Target, a DUF2007 domain-containing protein from Halovibrio: MTQVVSATYNSTMQAVNAYDELISMDFPREKVFFDKDANVVKVIVPDPGQREAQEMLNRHEPVDVQITPYEE

Starting binder, a 126-residue nanobody (VHH): QVQLQESGGGLVQAGGSLRLSCAASGGTSSIRLMAWFRQAPGKAREFAAGISVRLGVPDYEDSVKGRFTISRDNAKNTMYLQMNSLKPEDTAVYYCAANTYYRGSYYRSENYFSYWGKGTQVTVSS

Backbone model:
């Protein structure tokens, strides 16, 4: 089941680092979204990549994480 | 291996300005974060400013915010620190630092950075 993982960070640099890590680890750019004004990073991730994506987002210590089903 | 070389340090009177440069070479495509740290005599080395290489987003320690500007020229693999309104308490050895992988959220810690320059002295006289 494909999920949308949305992480909110306390600073722009934490969000930027999380975004850059995902891109650097070959997550598709069209599946990774960064809202600079809100310090939010979102990633659309199928089952095989979900633990890795959540681990990368959590490494940067988000203040909130929301996980919802992806609706195609 | 990433190698870092600082330049631009010197002696300046209080209220003056200096621009530091940090040229990066070797493995530069893997650099994720760059930062300036400074160490005053008898004190621990502390974070002054940092920059995300891919996105150019700066971060400043409170005591330098508004006076220092960090920037980077990606084509030259060179980071800059424009230091304005210098105070005697800015006197320190300034170090360029770089990291090629993420280790957590505490990117202002010197332990977050794997590569260091030799430092350049900045002296601000009264």
């Amino acid at each position: 089941m494909t999920q949308v993982v949305s992480a909110t960070y306390n600073s722009t640099m934490q969000a930027v680092n999380a975004y850059d890590e995902l891109i650097s680890m070959d997550f598709p750019r069209e599946k990774v979204f960064f809202d600079k004004d809100a310090n939010v990073v979102k990633v659309i991730v199928p089952d095989p990549g979900q633990r890795e994506a959540q681990e990368m987002l959590n490494r940067h210590e988000p203040v909130d994480v929301q996980i919802t089903p992806y609706e195609e | 291996q990433v190698q870092l070389q600082e330049s631009g340090g010197g002696l300046v009177q209080a209220g003056g300005s200096l621009r530091l440069s940090c040229a990066a070479s070797g493995g530069t495509s893997s650099i994720r974060l760059m930062a300036w740290f400074r160490q005053a005599p008898g004190k621990a080395r502390e974070f002054a400013a940092g920059i995300s290489v891919r996105l150019g987003v700066p971060d400043y320690e409170d005591s330098v915010k508004g006076r220092f500007t960090i920037s980077r020229d990606n084509a030259k693999n060179t980071m800059y620190l424009q230091m304005n309104s210098l105070k005697p308490e800015d006197t320190a050895v300034y170090y360029c630092a770089a990291n090629t992988y993420y280790r957590g959220s505490y990117y202002r810690s010197e332990n977050y950075f794997s590569y260091w320059g030799k430092g350049t002295q900045v002296t601000v006289s009264s």

Residues are numbered sequentially along each chain, not by an antibody scheme. The site is mostly helical. On the target, Met13, Val16, Tyr19 and Ile23 offer hydrophobic surface, interspersed with polar Asn17, Asp20, Glu21 and Ser24, while His60 and Glu61 lie to one side. The nanobody meets this face with all three CDR loops. All structures and binding effects here are computed estimates, still to be confirmed by experiment.

## Mutant 1: Val57→Gln

Binder Val57, in CDR2, packs against target Val16. The Val57→Gln variant is predicted to perform better than the starting design and becomes the working design. Gln57 keeps the Val16 contact, extends to target Thr12 and Met13, and hydrogen-bonds to Lys36. Its length probably lets the carbon stem pack while the amide reaches a polar partner.

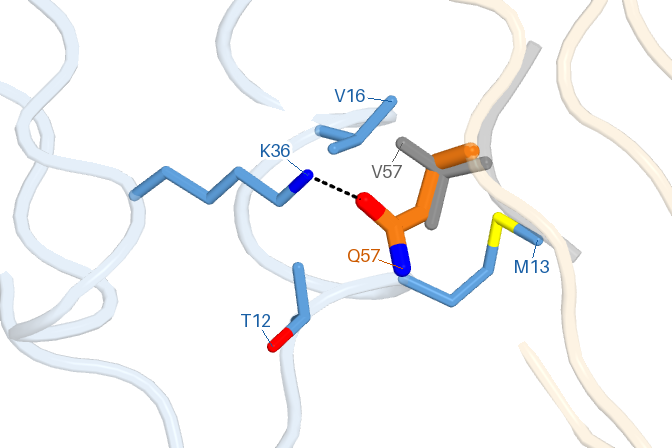
Val57→Gln beside target Thr12, Met13, Val16 and Lys36, with the old side chain gray, the new one orange and target residues blue. These views use one predicted model apiece and draw its polar contacts as dashes; the description keeps to bonds found in a majority of the models.

## Mutant 2: Gly50→Ala

Binder Gly50, in CDR2, only grazes target Met13. With Gly50→Ala, predicted binding goes up, and the substitution is kept. Ala50 is still marginal to Met13, but binder Asp59 now rests against that residue. Binder Ser105 gains contact with target Gln14 and loses a backbone hydrogen bond to Arg59. The methyl may act indirectly, by steadying CDR2.

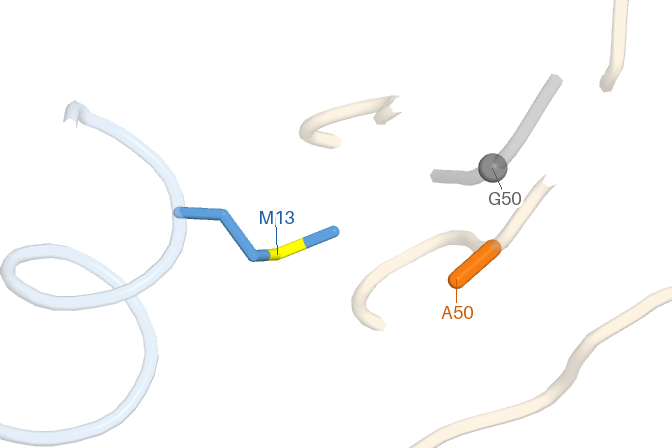
Gly50→Ala near target Met13.

## Mutant 3: Gly104→Arg

Binder Gly104, in CDR3, lies at the fringe of target Arg59 and His60. Modelling says Gly104→Arg greatly weakens the interface, so the working design keeps glycine. No reliable binding pose emerges. Possibly the loop, as arranged in this background, cannot house a large side chain.

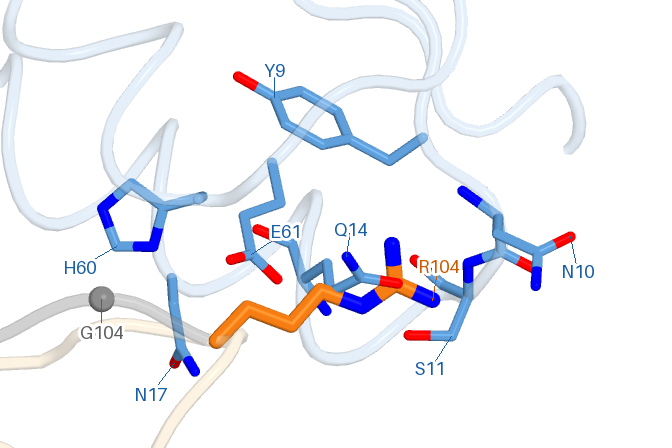
Gly104→Arg overlaid on the earlier design's pose, among target residues including Gln14, Asn17, His60 and Glu61.

## Mutant 4: Leu33→Val

Binder Leu33, in CDR1, lies against target Met13. The Leu33→Val variant is predicted to perform worse than the working design and is dropped. Val33 only skims target Met13 and Asn17. Binder Ala50 and Ser52 close on Met13, and Ser52 hydrogen-bonds to Asn17, but Arg54 leaves target Ile23. Valine seems to give up leucine's packing without offering an interaction of its own.

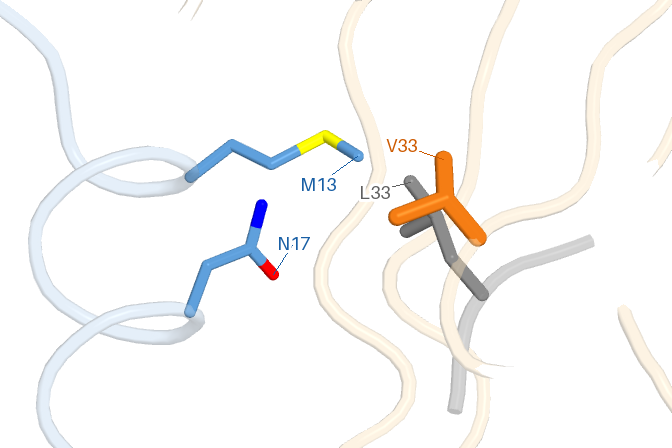
Leu33→Val with target Met13 and Asn17.

## Mutant 5: Leu33→Asn

The same binder leucine, resting on target Met13, now becomes an amide. With Leu33→Asn, computed binding rises, and the substitution joins the working design. Asn33 hydrogen-bonds to target Asn17, as binder Tyr102 now does too. Binder Arg32 gains a salt bridge to target Asp20 and a hydrogen bond to Ser24, while Ser105 loses its contacts with target Gln14, His60 and Glu61. The polar network around Asn17 apparently outweighs the lost packing.

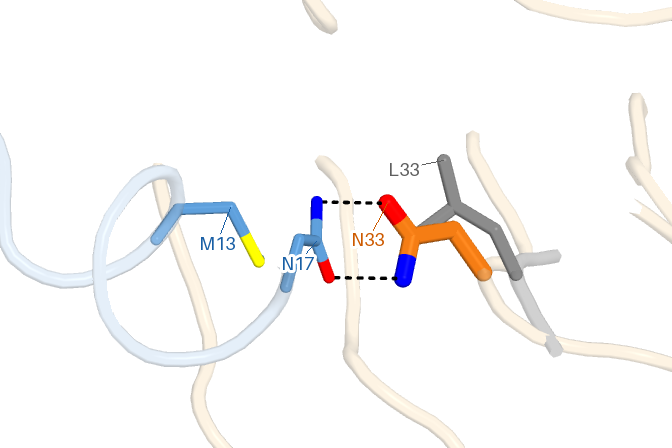
Leu33→Asn with target Met13 and Asn17.

## Mutant 6: Arg103→Lys

Binder Arg103, in CDR3, makes only glancing contact with target Arg59. Modelling says Arg103→Lys leaves the interface about as strong, and arginine stays. Lys103 is equally peripheral. Both side chains are long, flexible and positive, which probably makes them interchangeable here.

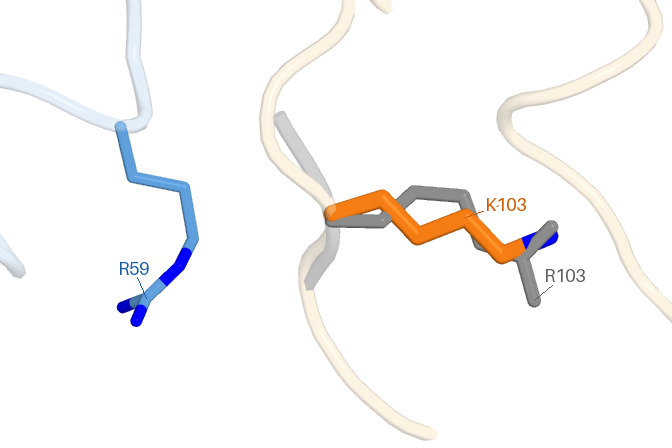
Arg103→Lys near target Arg59.

## Mutant 7: Ser52→Phe

Binder Ser52, in CDR2, sits just at the edge of contact with target Met13, Val16 and Asn17. The Ser52→Phe variant is predicted to perform far worse than the working design and is discarded. It has no dependable pose. The gap between serine and the helix is probably too narrow for a phenyl ring.

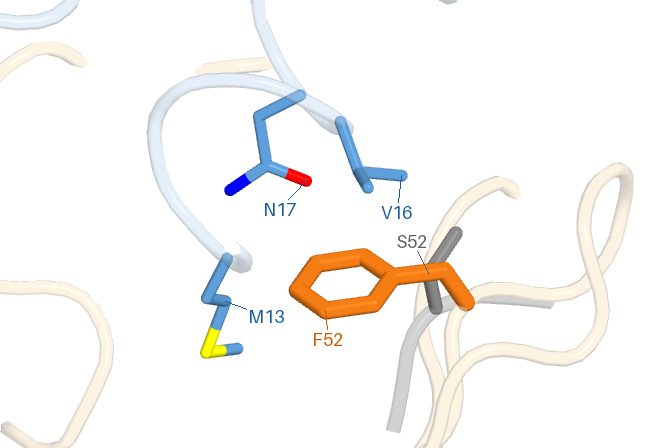
Ser52→Phe facing target Met13, Val16 and Asn17.

## Mutant 8: Gly104→Arg

This substitution returns in a binder that now carries Asn33, where Gly104 brushes target Arg59 and Glu61. This time predicted binding goes up, and Arg104 is carried forward. It packs along target Asn58 and Arg59 and hydrogen-bonds to the Asn58 backbone. Binder Arg32 loses its Asp20 salt bridge, and Tyr106 leaves target Gln14.

Only position 33 distinguishes this mutant from mutant 3. Asn33 may shift how CDR3 sits and so make room for arginine. A substitution's predicted effect can reverse with its background.

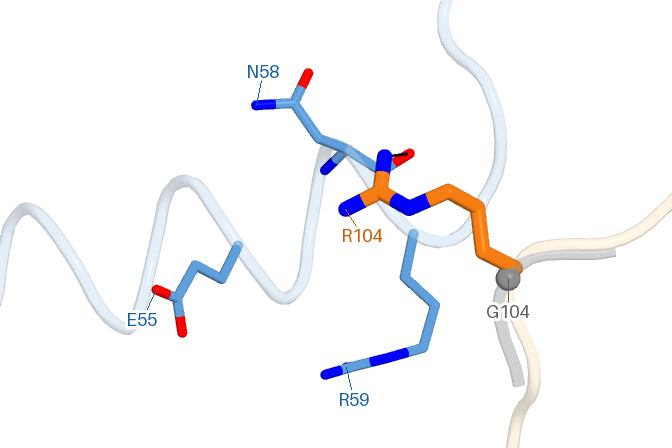
Gly104→Arg with target Glu55, Asn58 and Arg59.

## Mutant 9: Tyr102→Gln

Binder Tyr102, in CDR3, hydrogen-bonds to target Asn17 and Asp20 and packs against both, as well as Glu21 and His60. Modelling says Tyr102→Gln weakens the interface severely, and tyrosine is retained. Gln102 holds no lasting contact, and binder Arg104 lets go of target Asn58, although Arg32 regains its salt bridge. The rigid ring likely supplies both a broad packing surface and a well-placed hydroxyl, which a flexible amide cannot match.

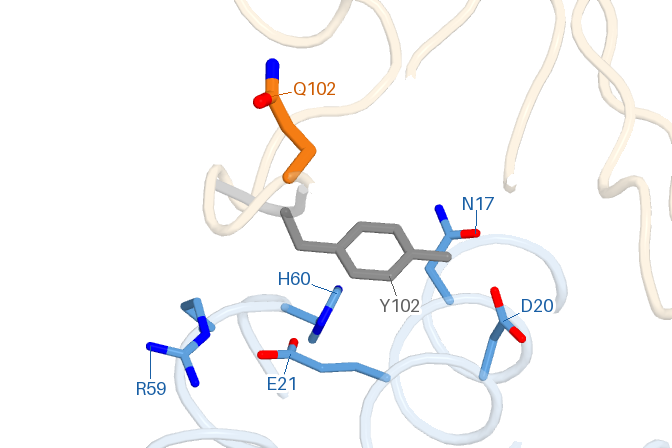
Tyr102→Gln among target Asn17, Asp20, Glu21, Arg59 and His60.

## Mutant 10: Arg54→Pro

Binder Arg54, in CDR2, packs and forms a salt bridge with target Asp20 and hydrogen-bonds to Ser24, despite the like charge of target Arg29 nearby. The Arg54→Pro variant is predicted to fall far below the working design and is set aside. No convincing pose is found. Proline removes the charge and the hydrogen-bond donors and may also distort the loop, and these effects cannot be separated here.

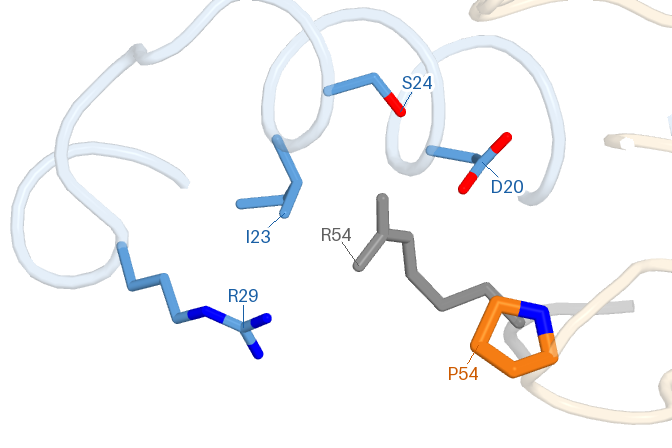
Arg54→Pro overlaid on the earlier design's pose, with target Asp20, Ile23, Ser24 and Arg29.

## Mutant 11: Tyr112→Ser

Binder Tyr112, in CDR3, hydrogen-bonds to target Asn17. With Tyr112→Ser, expected binding goes down, so tyrosine stays. Ser112 makes no stable contact, and binder Arg104 detaches from target Asn58 and Arg59. The returning Arg32 salt bridge and new packing of binder Asn33 and Ala50 on Met13 do not compensate. Serine has a hydroxyl but probably lacks the reach to deliver it.

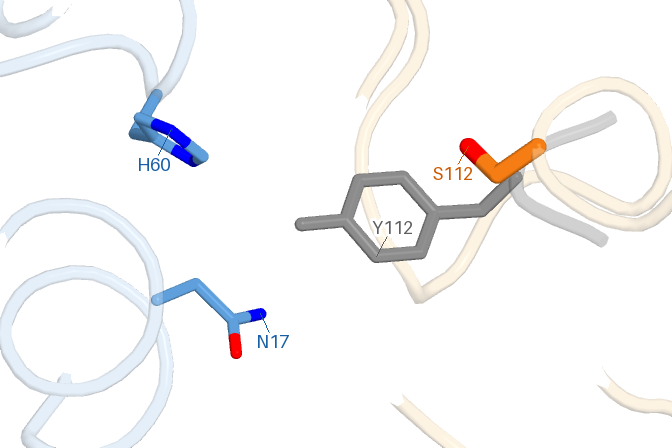
Tyr112→Ser with target Asn17 and His60.

## Mutant 12: Tyr107→Leu

Binder Tyr107, in CDR3, covers target Met13 and Gln14. Modelling says Tyr107→Leu greatly weakens the interface, and it is not adopted. Leu107 reaches only Gln14, and binder Arg104 stops packing on target Asn58. Hydrophobicity alone seems insufficient, since the longer, flatter ring is what spans to Met13.

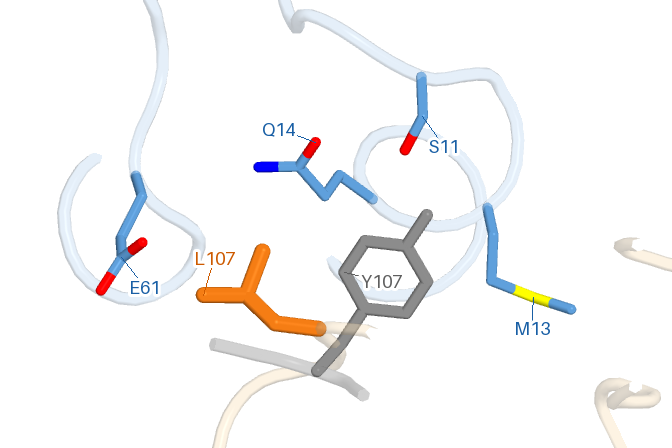
Tyr107→Leu with target Ser11, Met13, Gln14 and Glu61.

## Mutant 13: Arg103→Tyr

Binder Arg103 still only skirts target Arg59. The Arg103→Tyr variant is predicted to perform far worse than the working design, which stays unchanged. The complex has no trustworthy pose. Arginine's faint contact does not explain so large an effect, though a rigid ring might disturb CDR3 between Tyr102 and Arg104.

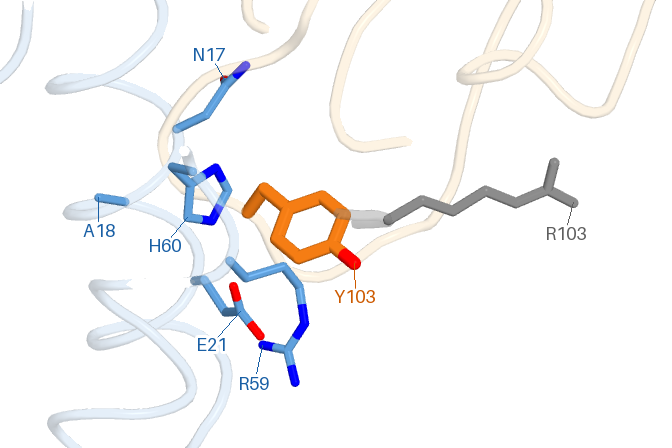
Arg103→Tyr overlaid on the earlier design's pose, near target Asn17, Ala18, Glu21, Arg59 and His60.

## Mutant 14: Arg103→Lys

Lysine again replaces binder Arg103 at the margin of target Arg59, now with Arg104 next door. Predicted binding stays put, and arginine remains. Lys103 makes the same faint contact, and binder Arg104 loses its packing on target Asn58 at no evident cost. Preserving length and charge appears sufficient in both backgrounds.

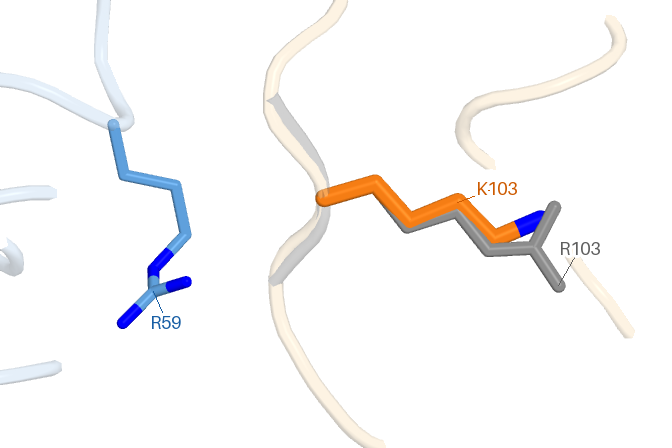
Arg103→Lys beside target Arg59.

## Mutant 15: Asp59→Leu

Binder Asp59, in CDR2, leans on target Met13. Modelling says Asp59→Leu weakens the interface sharply, and aspartate is kept. No pose can be assigned with confidence. Leucine would ordinarily suit methionine, so the contact does not account for this. Aspartate's charge or smaller size may help hold the binder's loops in place.

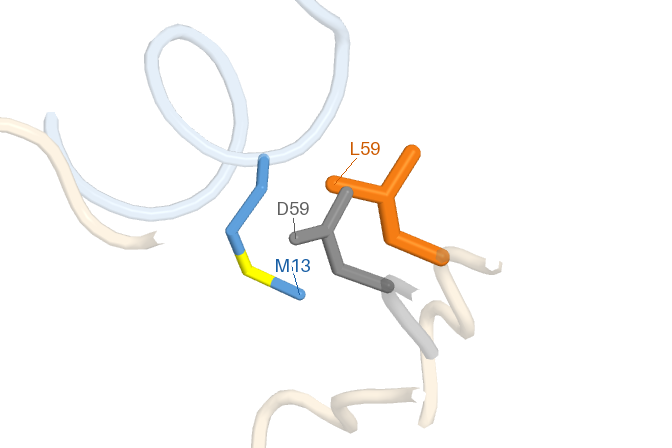
Asp59→Leu next to target Met13.

## Mutant 16: Ser105→Arg

Binder Ser105, in CDR3, now just brushes target Arg59 and Glu61. The Ser105→Arg variant is predicted to perform on par with the working design and is not taken up. Arg105 stays peripheral and forms no salt bridge with Glu61, so it probably faces solvent. Binder Arg104 loses both its packing and its hydrogen bond with target Asn58, suggesting that these contacts are not indispensable.

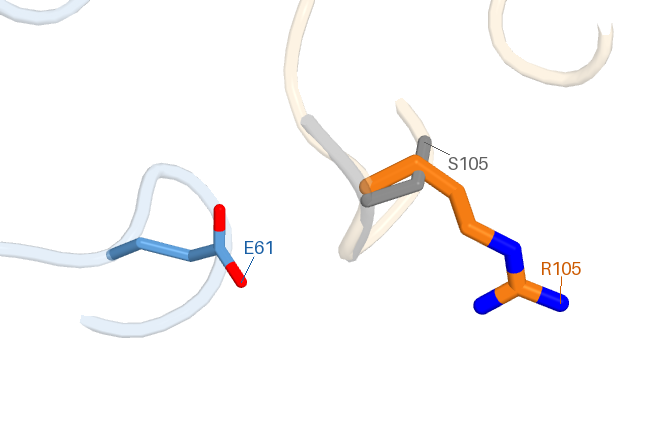
Ser105→Arg near target Glu61.

## Mutant 17: Leu55→Gln

Binder Leu55, in CDR2, nestles against target Val16 and Tyr19. With Leu55→Gln, computed binding drops steeply, so leucine stays. Gln55 keeps Val16, loses Tyr19 and hydrogen-bonds to target Asp20. Binder Arg54 loses its Asp20 salt bridge, and both Arg54 and Arg32 lose their bonds to Ser24, although Asn33 and Ala50 gain packing on Met13. The amide likely suits the hydrophobic patch poorly and competes with Arg54 for Asp20.

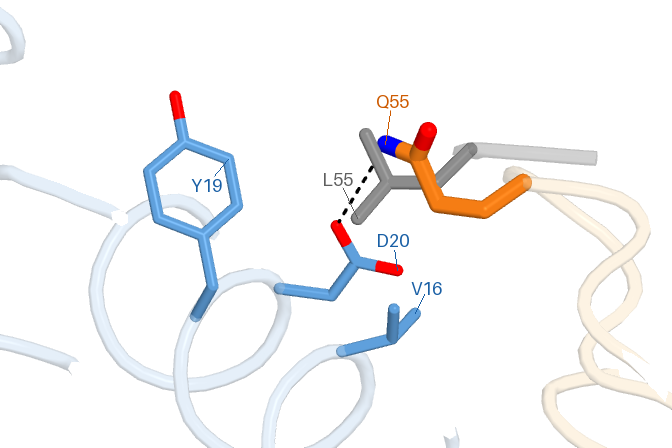
Leu55→Gln with target Val16, Tyr19 and Asp20.

## Mutant 18: Arg103→Gly

Binder Arg103, in slight contact with target Arg59, loses its side chain altogether. Modelling says Arg103→Gly weakens the interface, and the working design stands. Gly103 remains near Arg59, but binder Tyr102 loses its hydrogen bond to target Asn17, and Arg104 releases Asn58. Glycine may loosen the loop. Taken with the lysine and tyrosine results, this suggests that a flexible, positive side chain here supports its neighbours.

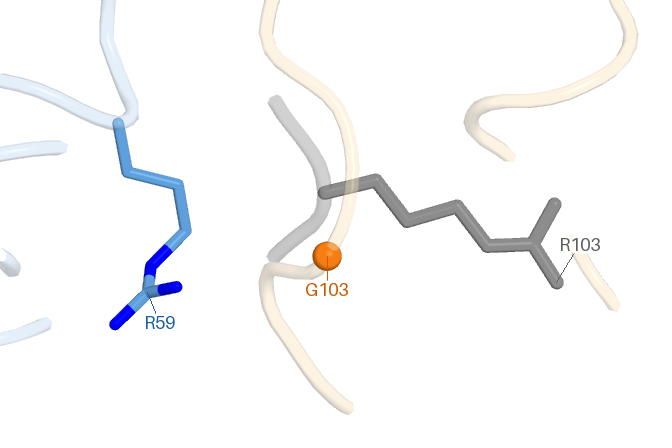
Arg103→Gly near target Arg59.

## The final design

The best design overall is mutant 8, carrying Leu33→Asn/Gly50→Ala/Val57→Gln/Gly104→Arg. It is predicted to bind far better than the starting nanobody, with a confidently modelled interface.

Final sequence: QVQLQESGGGLVQAGGSLRLSCAASGGTSSIRNMAWFRQAPGKAREFAAAISVRLGQPDYEDSVKGRFTISRDNAKNTMYLQMNSLKPEDTAVYYCAANTYYRRSYYRSENYFSYWGKGTQVTVSS

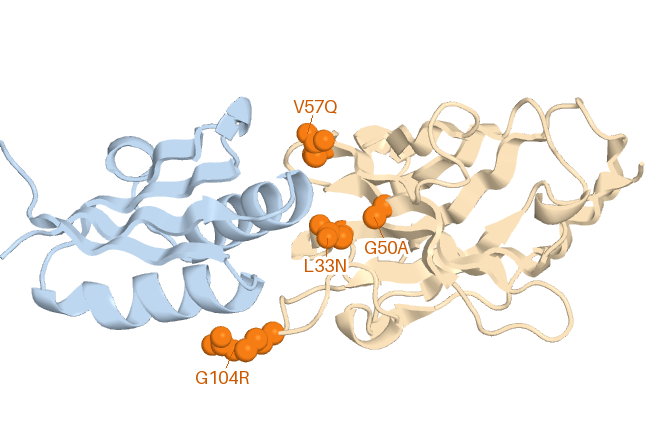
The whole final complex, with the target pale blue, the binder pale orange and the side chains that differ from the start as orange spheres.

## What this target wants

The predictions favor a binder that matches the mixed chemistry of the target helix running from Thr12 to Ser24. Its hydrophobic part is best served by leucine at binder position 55, against target Val16 and Tyr19, and by tyrosine at 107, over Met13 and Gln14. Its polar part favors Asn33, Tyr102 and Tyr112 on the binder converging on target Asn17, with Tyr102 and Arg54 engaging Asp20, and Arg32 and Arg54 bonding to Ser24.

At the edges, the predictions favor glutamine at binder 57, reaching target Lys36, and arginine at 104, beside target Asn58, though the latter helps only once Asn33 is present. They also favor alanine at binder 50, a small residue at 52, aspartate at 59 and arginine or lysine at 103. Position 105 tolerates serine or arginine.

The changes to avoid, by these predictions, are aromatic bulk at binder 52 or 103, smaller replacements for the contacting tyrosines, valine at 33, proline at 54, a polar amide at 55, leucine at 59 and glycine at 103. A new hydrogen bond or salt bridge is not expected to help if it comes at the cost of the central contacts.